Substitutions in a minibinder against a YlbF family regulator

The target is a YlbF family regulator from Pseudobacteroides, or possibly one domain of it: MDIIDKAKELGNMLKESQQMANLKKAEETLMQDDKGKGFLNDLYMLQQEMSDAMSETTDKSVIEDINNRYSLKQNEVLSYEVTRSYFEAKGNFDKLMKQINDVIMYSLTGQEPCSDDNCSSCGCGCDH

The starting binder is: SRKEKIRQLLRNFEEIAEAAADFLALIAARNGDPEEARRFAERASKQTKKIEEYFEEELEEES

Structure prediction before any mutation:
């Protein structure tokens, strides 16, 4: 069995996973919900607005205003059951994909992947 | 701290933006427009990179 056959087997297992089933269900629910679809479109448009402002050397106060509006919309998304369920299912599926990728990379490099919030090895602000 | 607020903003932005773009791409694909679906993912990635670069420059200027 060659490496491509193994990749096909993995793809089939992903298609049949609980994480994929949950994501598909949440996607279908959101697809039928005009309010939830509107929230995601609003986030996308605010991201575009932020990117445009940053490309135009815009006043920092304008960027801060767009960021505040983005944060408010993000809170609406996480407070609404339909959109929250989508992000949770998407996050669970993305976590599975990350685990698969980490296993592969560890096999190739011998380096254990960075797990959770271990700050001691990355030297961020965890010392204080 | 200002650095911590910027890092938290970038992390939250990346997670939410990616998931939102993936859903909009799904809508485009179901409407029979797979090229538009690909464009949503590409556009979101470019936007995220621009935002990351902006805040990284802000962090360097403040130090």
């Amino acid at each position: 069995m060659d490496i491509i056959d193994k990749a096909k087997e993995l793809g089939n297992m992903l298609k049949e996973s609980q994480q994929m089933a949950n994501l598909k269900k949440a996607e279908e629910t959101l697809m039928q919900d005009d309010k939830g679809k509107g929230f995601l479109n609003d986030l996308y448009m605010l991201q575009q607005e932020m990117s445009d402002a940053m490309s135009e050397t815009t006043d920092k106060s304008v960027i801060e205003d767009i960021n505040n509006r983005y944060s408010l919309k993000q809170n609406e998304v996480l407070s609404y059951e339909v959109t929250r369920s989508y992000f949770e299912a998407k996050g669970n599926f993305d976590k599975l994909m990350k685990q698969i990728n980490d296993v592969i990379m560890y096999s190739l490099t011998g380096q254990e992947p960075c797990s959770d919030d271990n700050c001691s090895s990355c030297g961020c602000g965890c010392d204080h | 701290s200002r650095k911590e607020k910027i890092r938290q903003l970038l992390r939250n932005f990346e997670e939410i933006a990616e998931a939102a773009a993936d859903f909009l791409a799904l809508i485009a694909a179901r409407n029979g427009d797979p090229e538009e679906a690909r464009r949503f993912a590409e556009r979101a990635s470019k936007q995220t990179k621009k935002i990351e670069e902006y805040f990284e420059e802000e962090l360097e200027e403040e130090s």

All structures and binding outcomes here are computer predictions, not measurements.

The first step is A19V/I51E. In the binder's first helix, A19 sits against target F87 and K90, with a backbone hydrogen bond to Y86. In the second helix, I51 rests on target M50 and M54. Predicted affinity after the pair is reduced, and the variant has no reliable placement. Valine may crowd a snug spot, or glutamate may be unwelcome beside the methionines. The starting design remains the reference.

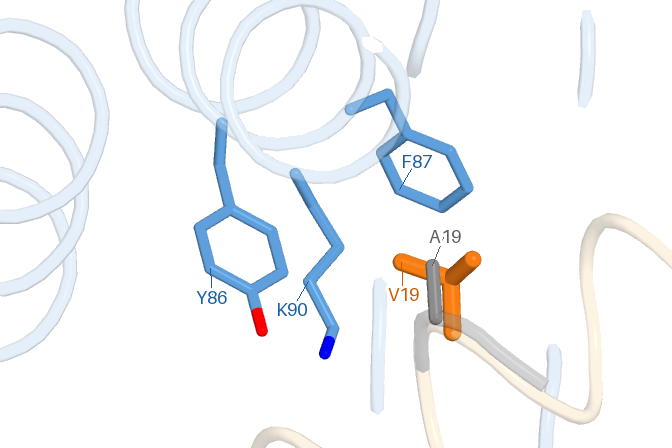
A19V near target Y86, F87 and K90, with the old side chain gray, the new one orange and target residues blue. These views use one predicted model apiece and draw its polar contacts as dashes; a bond that most other predictions lack is treated as absent in the text.

Next is A17M/F23W, both in the first helix. A17 only grazes target Q47 and Y70, while F23 nestles among target L30, M31, K37, L40 and Y86. According to the prediction, this variant binds worse than the reference, and its position is uncertain. Tryptophan could be too large for that pocket, though the methionine may also contribute.

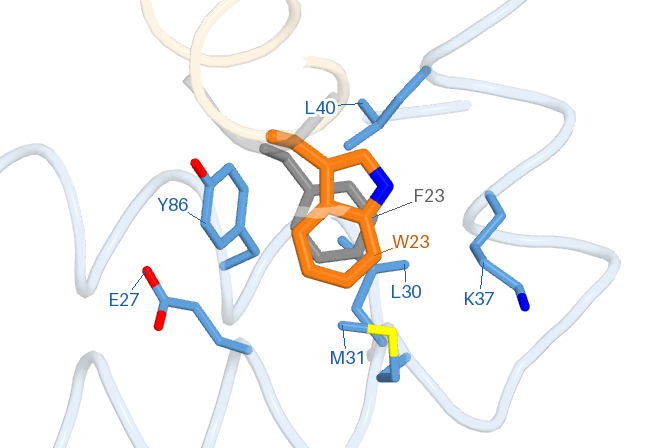
F23W with target L30, M31, K37, L40 and Y86.

In L9N/Q47Y, the outgoing L9 touches target N67. The binder's Q47, in the second helix, lies against the target's own Q47, Q48 and S51 and hydrogen bonds to Q48. Here's the deal: the variant is predicted to bind worse. No dependable complex emerges, so I can only suggest that a bulky ring suits this polar patch poorly.

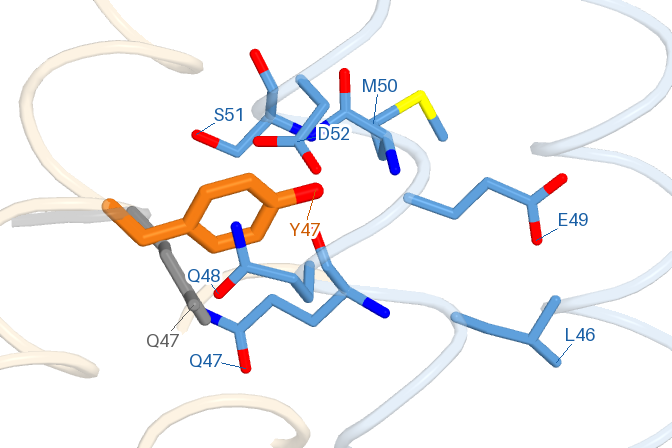
Q47Y laid onto the earlier design's pose, near target Q47, Q48 and S51.

D22V comes alone, replacing a first-helix aspartate that forms a salt bridge with target K90. It probably leaves the binder holding less tightly, and the model cannot settle on a placement. Valine cannot pair with lysine's positive charge and is a weak helix former, so the lost salt bridge is a likely cause, though not the only possible one.

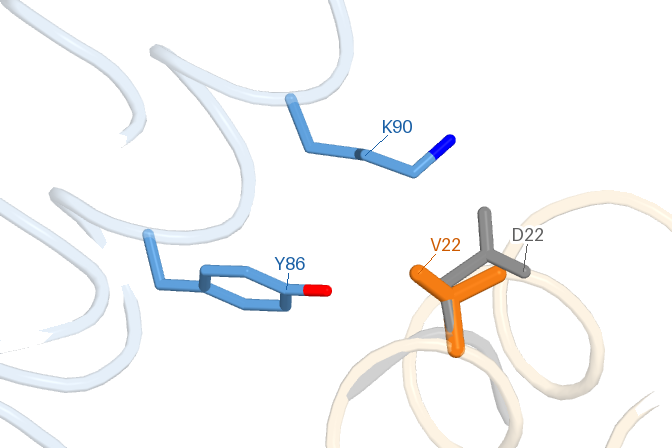
D22V beside target Y86 and K90.

K50M/E58I replaces two charged residues in the second helix. K50 hydrogen bonds to target S55, and E58 makes a salt bridge with target K60. Predicted binding is on par with the reference. M50 on the binder still leans on target S55, while I58 has no lasting contact. These polar links at the edge seem more dispensable than the one at D22. The pair is not kept.

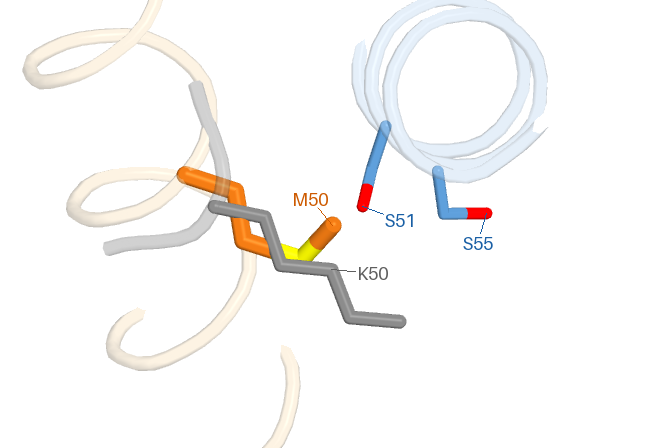
K50M near target S51 and S55.

N12D/R30Q returns to the first helix, where N12 brushes target Q74 and R30 both pairs with target E28 and lies on M31. Computed affinity is essentially unchanged, and the reference stays. D12 makes no consistent contact, and Q30 keeps M31 without the salt bridge. That charge pair may add little, as is common where water competes for both partners.

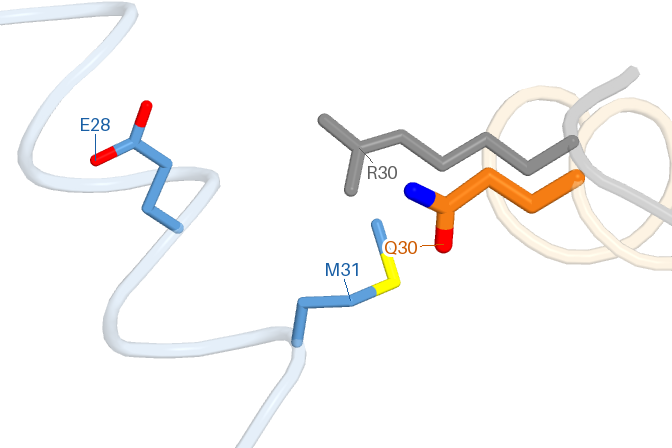
R30Q with target E28 and M31.

L9Y/F23L alters the leucine touching target N67 and the phenylalanine in the pocket around target L40 and Y86. According to the prediction, it binds worse than the reference, with no trustworthy placement. Both a larger and a smaller residue at 23 have now appeared in weaker variants. That hints at a pocket sized for phenylalanine, although each came with a second substitution.

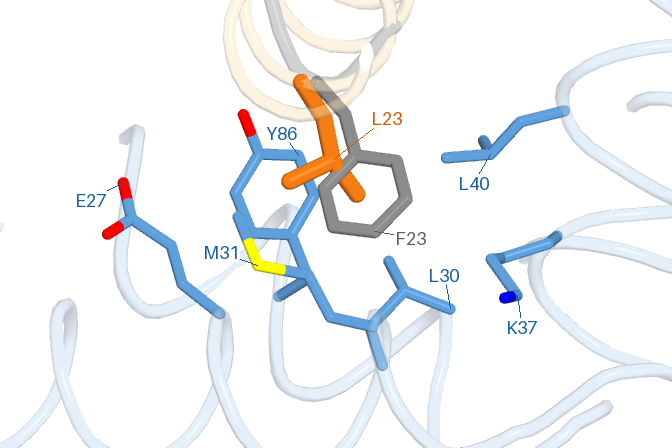
F23L among target L30, M31, K37, L40 and Y86.

With A17H/I51L, the residues replaced are the alanine skimming target Q47 and Y70 and the isoleucine on target M50 and M54. The upshot is about the same predicted binding, so neither is kept. H17 reaches target Y44 and Q47, L51 holds both methionines, and binder T48 loses its hydrogen bond to target Q47. Leucine appears to be a fair hydrophobic stand-in at 51.

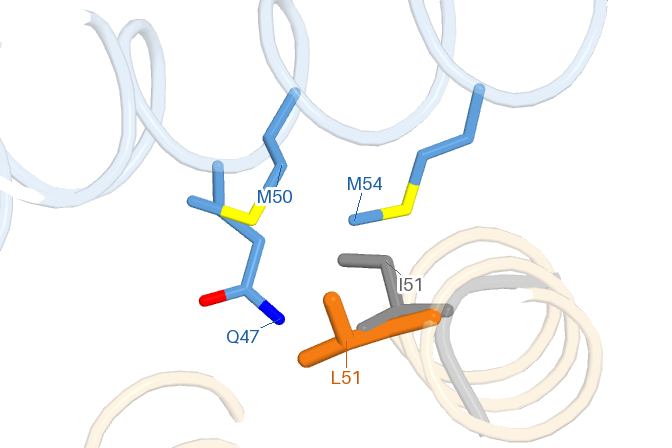
I51L with target Q47, M50 and M54.

A20V changes a first-helix alanine that scarcely reaches target L40 and F87. By the prediction, it leaves the binder holding far more tightly. V20 fits against target L40, L43, Y44 and F87, apparently filling a hydrophobic hollow that alanine leaves partly empty. The gain comes even though binder T48 and K50 lose their hydrogen bonds to target Q47 and S55. A20V becomes the reference.

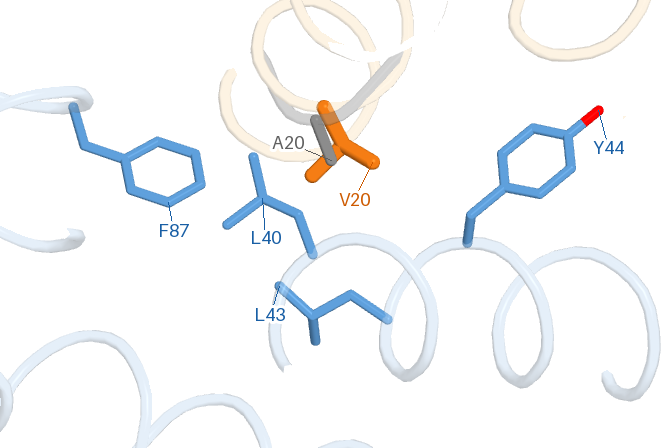
A20V with target L40, L43, Y44 and F87.

R43K/I51E falls in the second helix, where R43 hydrogen bonds to target Y44 and I51 covers target M50 and M54. Predicted binding is far worse than that of the reference. K43 only skims target Y44 and Q48, and E51 keeps M54 but loses M50, which binder F13 now touches. I51E has been in two weaker variants, so I suspect the cost of putting a charge against a greasy surface.

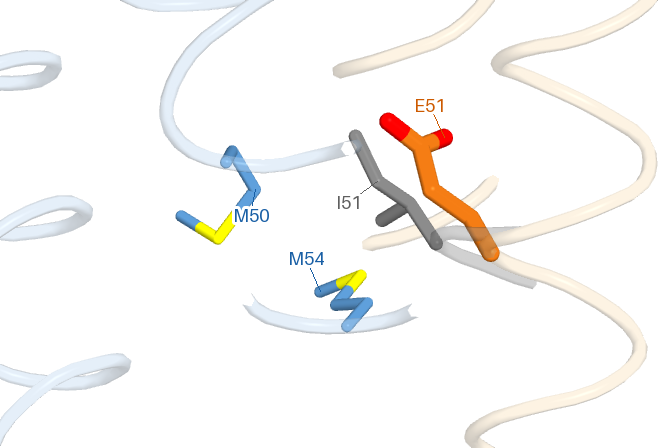
I51E next to target M50 and M54.

F13V/I51L replaces the first-helix ring resting on target Y70, along with the isoleucine on the target's methionines. Modelled affinity is reduced. L51 again keeps target M50 and M54, but V13 has no stable partner. Since I51L was tolerated earlier, the likelier cause is that valine is too short to replace the aromatic contact.

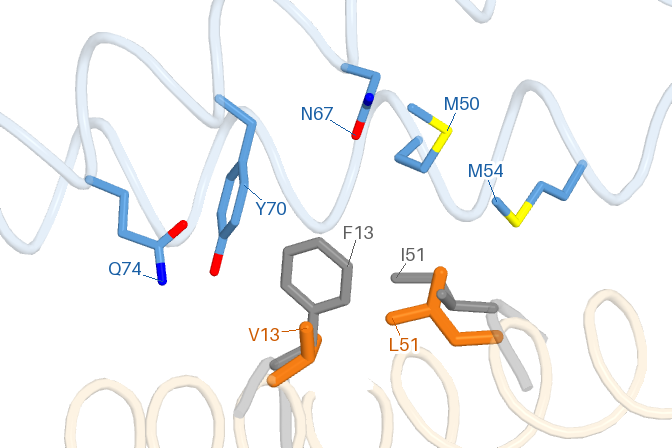
F13V/I51L with target M50, M54, N67, Y70 and Q74.

In I16L/K46Y, first-helix I16 lies against target Q74 and F87, and second-helix K46 just brushes target S51. According to the prediction, the variant binds much like the reference, which stays in place. L16 keeps the same partners, and Y46 only grazes target S55. Position 16 seems to accept either isomer, while 46 is probably too peripheral for a ring to help.

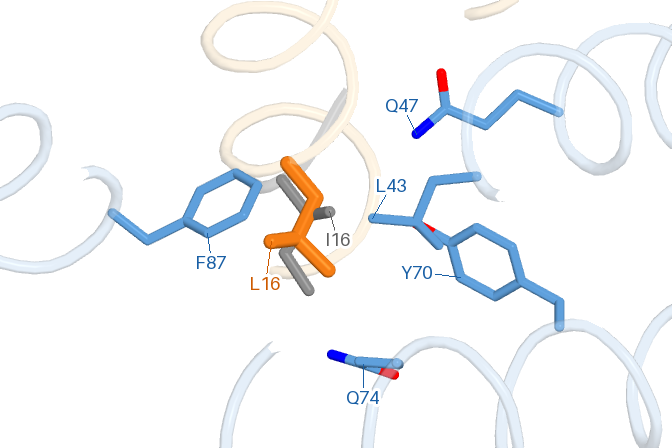
I16L with target L43, Q47, Y70, Q74 and F87.

D22E/F23L changes two neighbors: the aspartate paired with target K90, and the phenylalanine surrounded by target E27, L30, M31, K37, L40 and Y86. Here's how it goes: predicted binding is far worse, with no credible placement. This second poor showing for F23L suggests that leucine underfills the pocket. Glutamate keeps the charge at 22, but its extra length could hurt too.

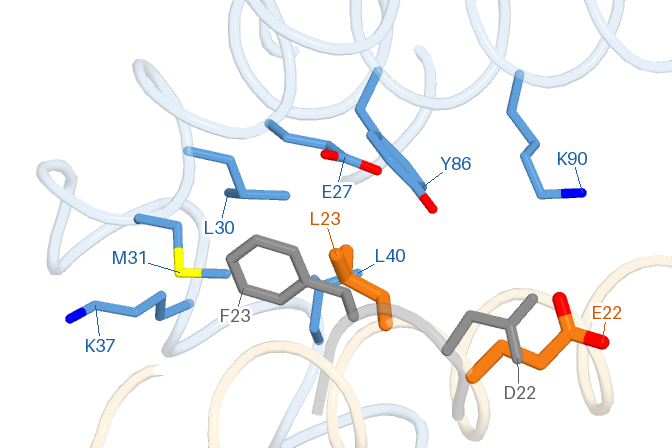
D22E/F23L with target L30, M31, L40, Y86 and K90.

For L9E/R43M, L9 has no regular target contact in the current reference, and R43 hydrogen bonds to target Y44. The pair probably leaves the binder holding about as tightly, and it is not kept. E9 also stays clear of the target. M43 lies against target Y44, perhaps making up for the hydrogen bond with nonpolar contact, while binder Q47 loses its packing on target Q48.

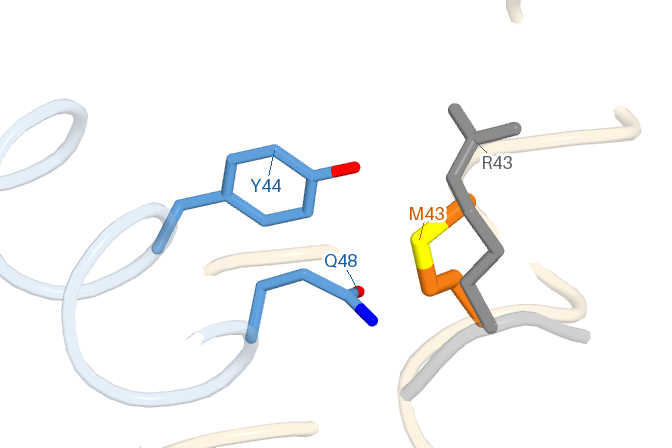
R43M near target Y44 and Q48.

V20T/F40I changes the valine in the hollow formed by target L40, L43, Y44 and F87, plus a second-helix phenylalanine that also rests on Y44. Predicted binding is better than that of the reference, so both are carried forward. T20 retains target L40 and Y44, I40 stays on Y44, and binder I51 gains target S51. Threonine has valine's branched shape, and a smaller residue at 40 may let the helices settle differently, but the contacts do not really explain the gain.

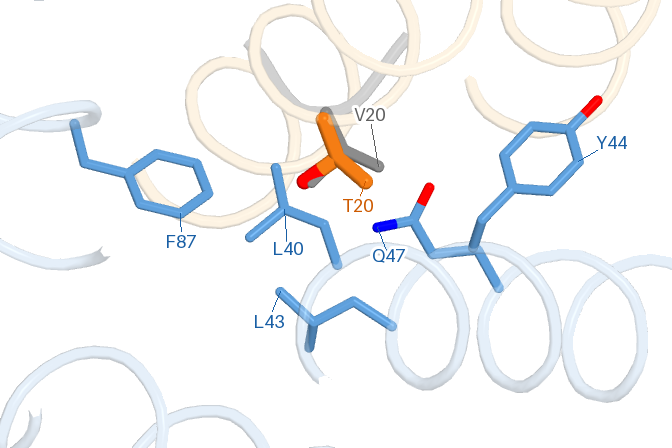
V20T with target L40, L43, Y44 and F87.

R11N/T20I replaces a first-helix arginine that marginally touches target D117 and the threonine on target L40 and Y44. Predicted affinity is reduced. N11 has no persistent contact, while I20 adds target L43 and F87. Binder K50 regains its hydrogen bond to target S55, but binder I27 slips off target M31. Isoleucine may overfill the hollow and shift the helix, though losing the arginine could also matter.

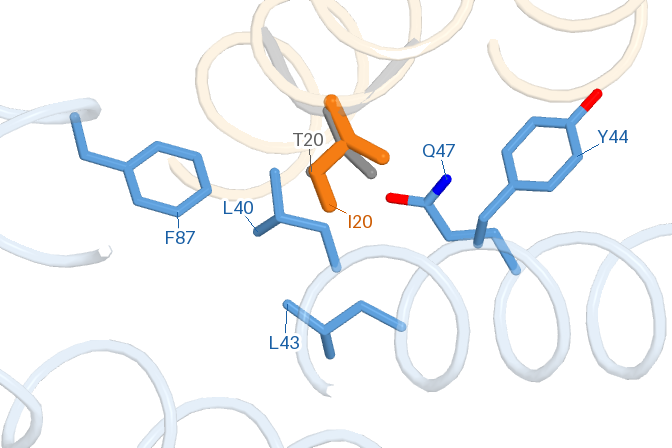
T20I with target L40, L43, Y44 and F87.

In R30H/I40W, R30 engages target E28 and M31, and I40 sits on target Y44. According to the prediction, the variant binds worse than the reference. H30 loses both partners, while W40 stays on Y44. Nearby contacts rearrange: binder R43 and Q47 now lean on target Y44, binder K50 pairs with target D52, and binder F23 loses target E27. Since R30Q was tolerated, I would suspect the lost M31 contact or tryptophan's bulk ahead of the salt bridge.

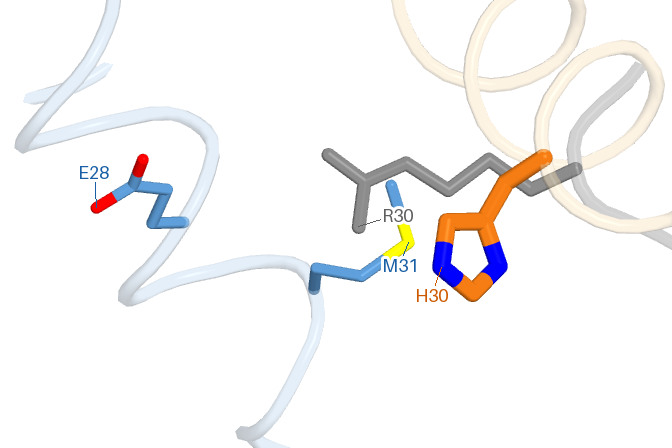
R30H beside target E28 and M31.

L9E/N12L changes two first-helix residues, neither of which touches the target consistently in the reference. Here's the deal with this one: predicted binding improves, and it becomes the reference. E9 still has no contact, and L12 only grazes target Q74. Elsewhere, binder I16 gains target L78, binder A44 and T48 hydrogen bond to target Q47, and binder T20 loses target Y44. The effect looks indirect, perhaps because leucine favors a helix more than asparagine does. L9E was in a neutral pair earlier, which points toward N12L without isolating it.

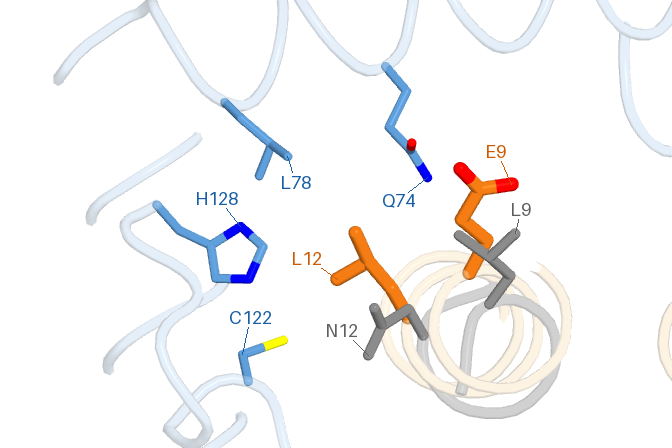
L9E/N12L with target Q74 and L78.

A44S/Q47S sits in the second helix. A44 makes a backbone hydrogen bond to target Q47, and the binder's Q47 lies against target Q48 and S51. The pair is expected to leave the binder holding more tightly, and it is kept. S44 retains the backbone bond and adds a side-chain bond to target Q47, while S47 hydrogen bonds to target Q47 and Q48. Target Y44 gains a backbone bond with binder I40 and loses its bond with binder R43. Small hydroxyl groups plausibly suit these glutamines by bonding without crowding.

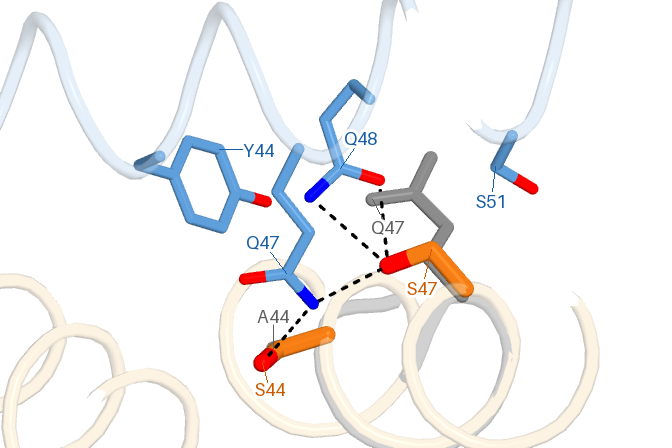
A44S/Q47S with target Y44, Q47, Q48 and S51.

That variant is the best overall. It differs from the start by L9E/N12L/A20T/F40I/A44S/Q47S and has a confidently modelled interface, with far better predicted binding.

Its sequence is: SRKEKIRQELRLFEEIAEATADFLALIAARNGDPEEARRIAERSSKSTKKIEEYFEEELEEES

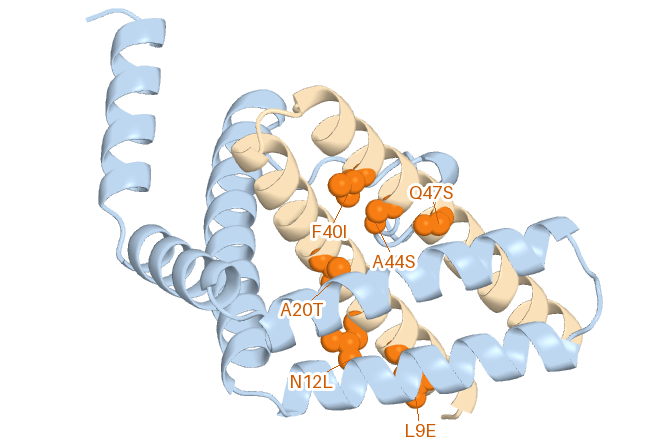
The final complex, with the target pale blue, the binder pale orange and side chains that differ from the start as orange spheres.

For this target, the predictions favor a largely hydrophobic first-helix face with carefully sized side chains. That means phenylalanine at binder position 23 for the pocket around target L30, M31, L40 and Y86, and phenylalanine at 13 against target Y70. Position 16 takes isoleucine or leucine against target F87, and 19 is safest as alanine. At 20, beside target L40, they favor a modest branched residue, valine or threonine. Aspartate at 22 is worth keeping opposite target K90.

On the second helix, they favor isoleucine or leucine at 51 over target M50 and M54, isoleucine at 40 against target Y44, and serines at 44 and 47 facing target Q47 and Q48. The outer salt bridges from binder positions 30 and 58 look negotiable.

The things to avoid are a charge at 51, valine at 22, shrinking 13 or 23, resizing 20 beyond valine, and large rings at 23, 40 or 47. Only A20V and D22V were tested alone, so the other preferences are inferences from pairs.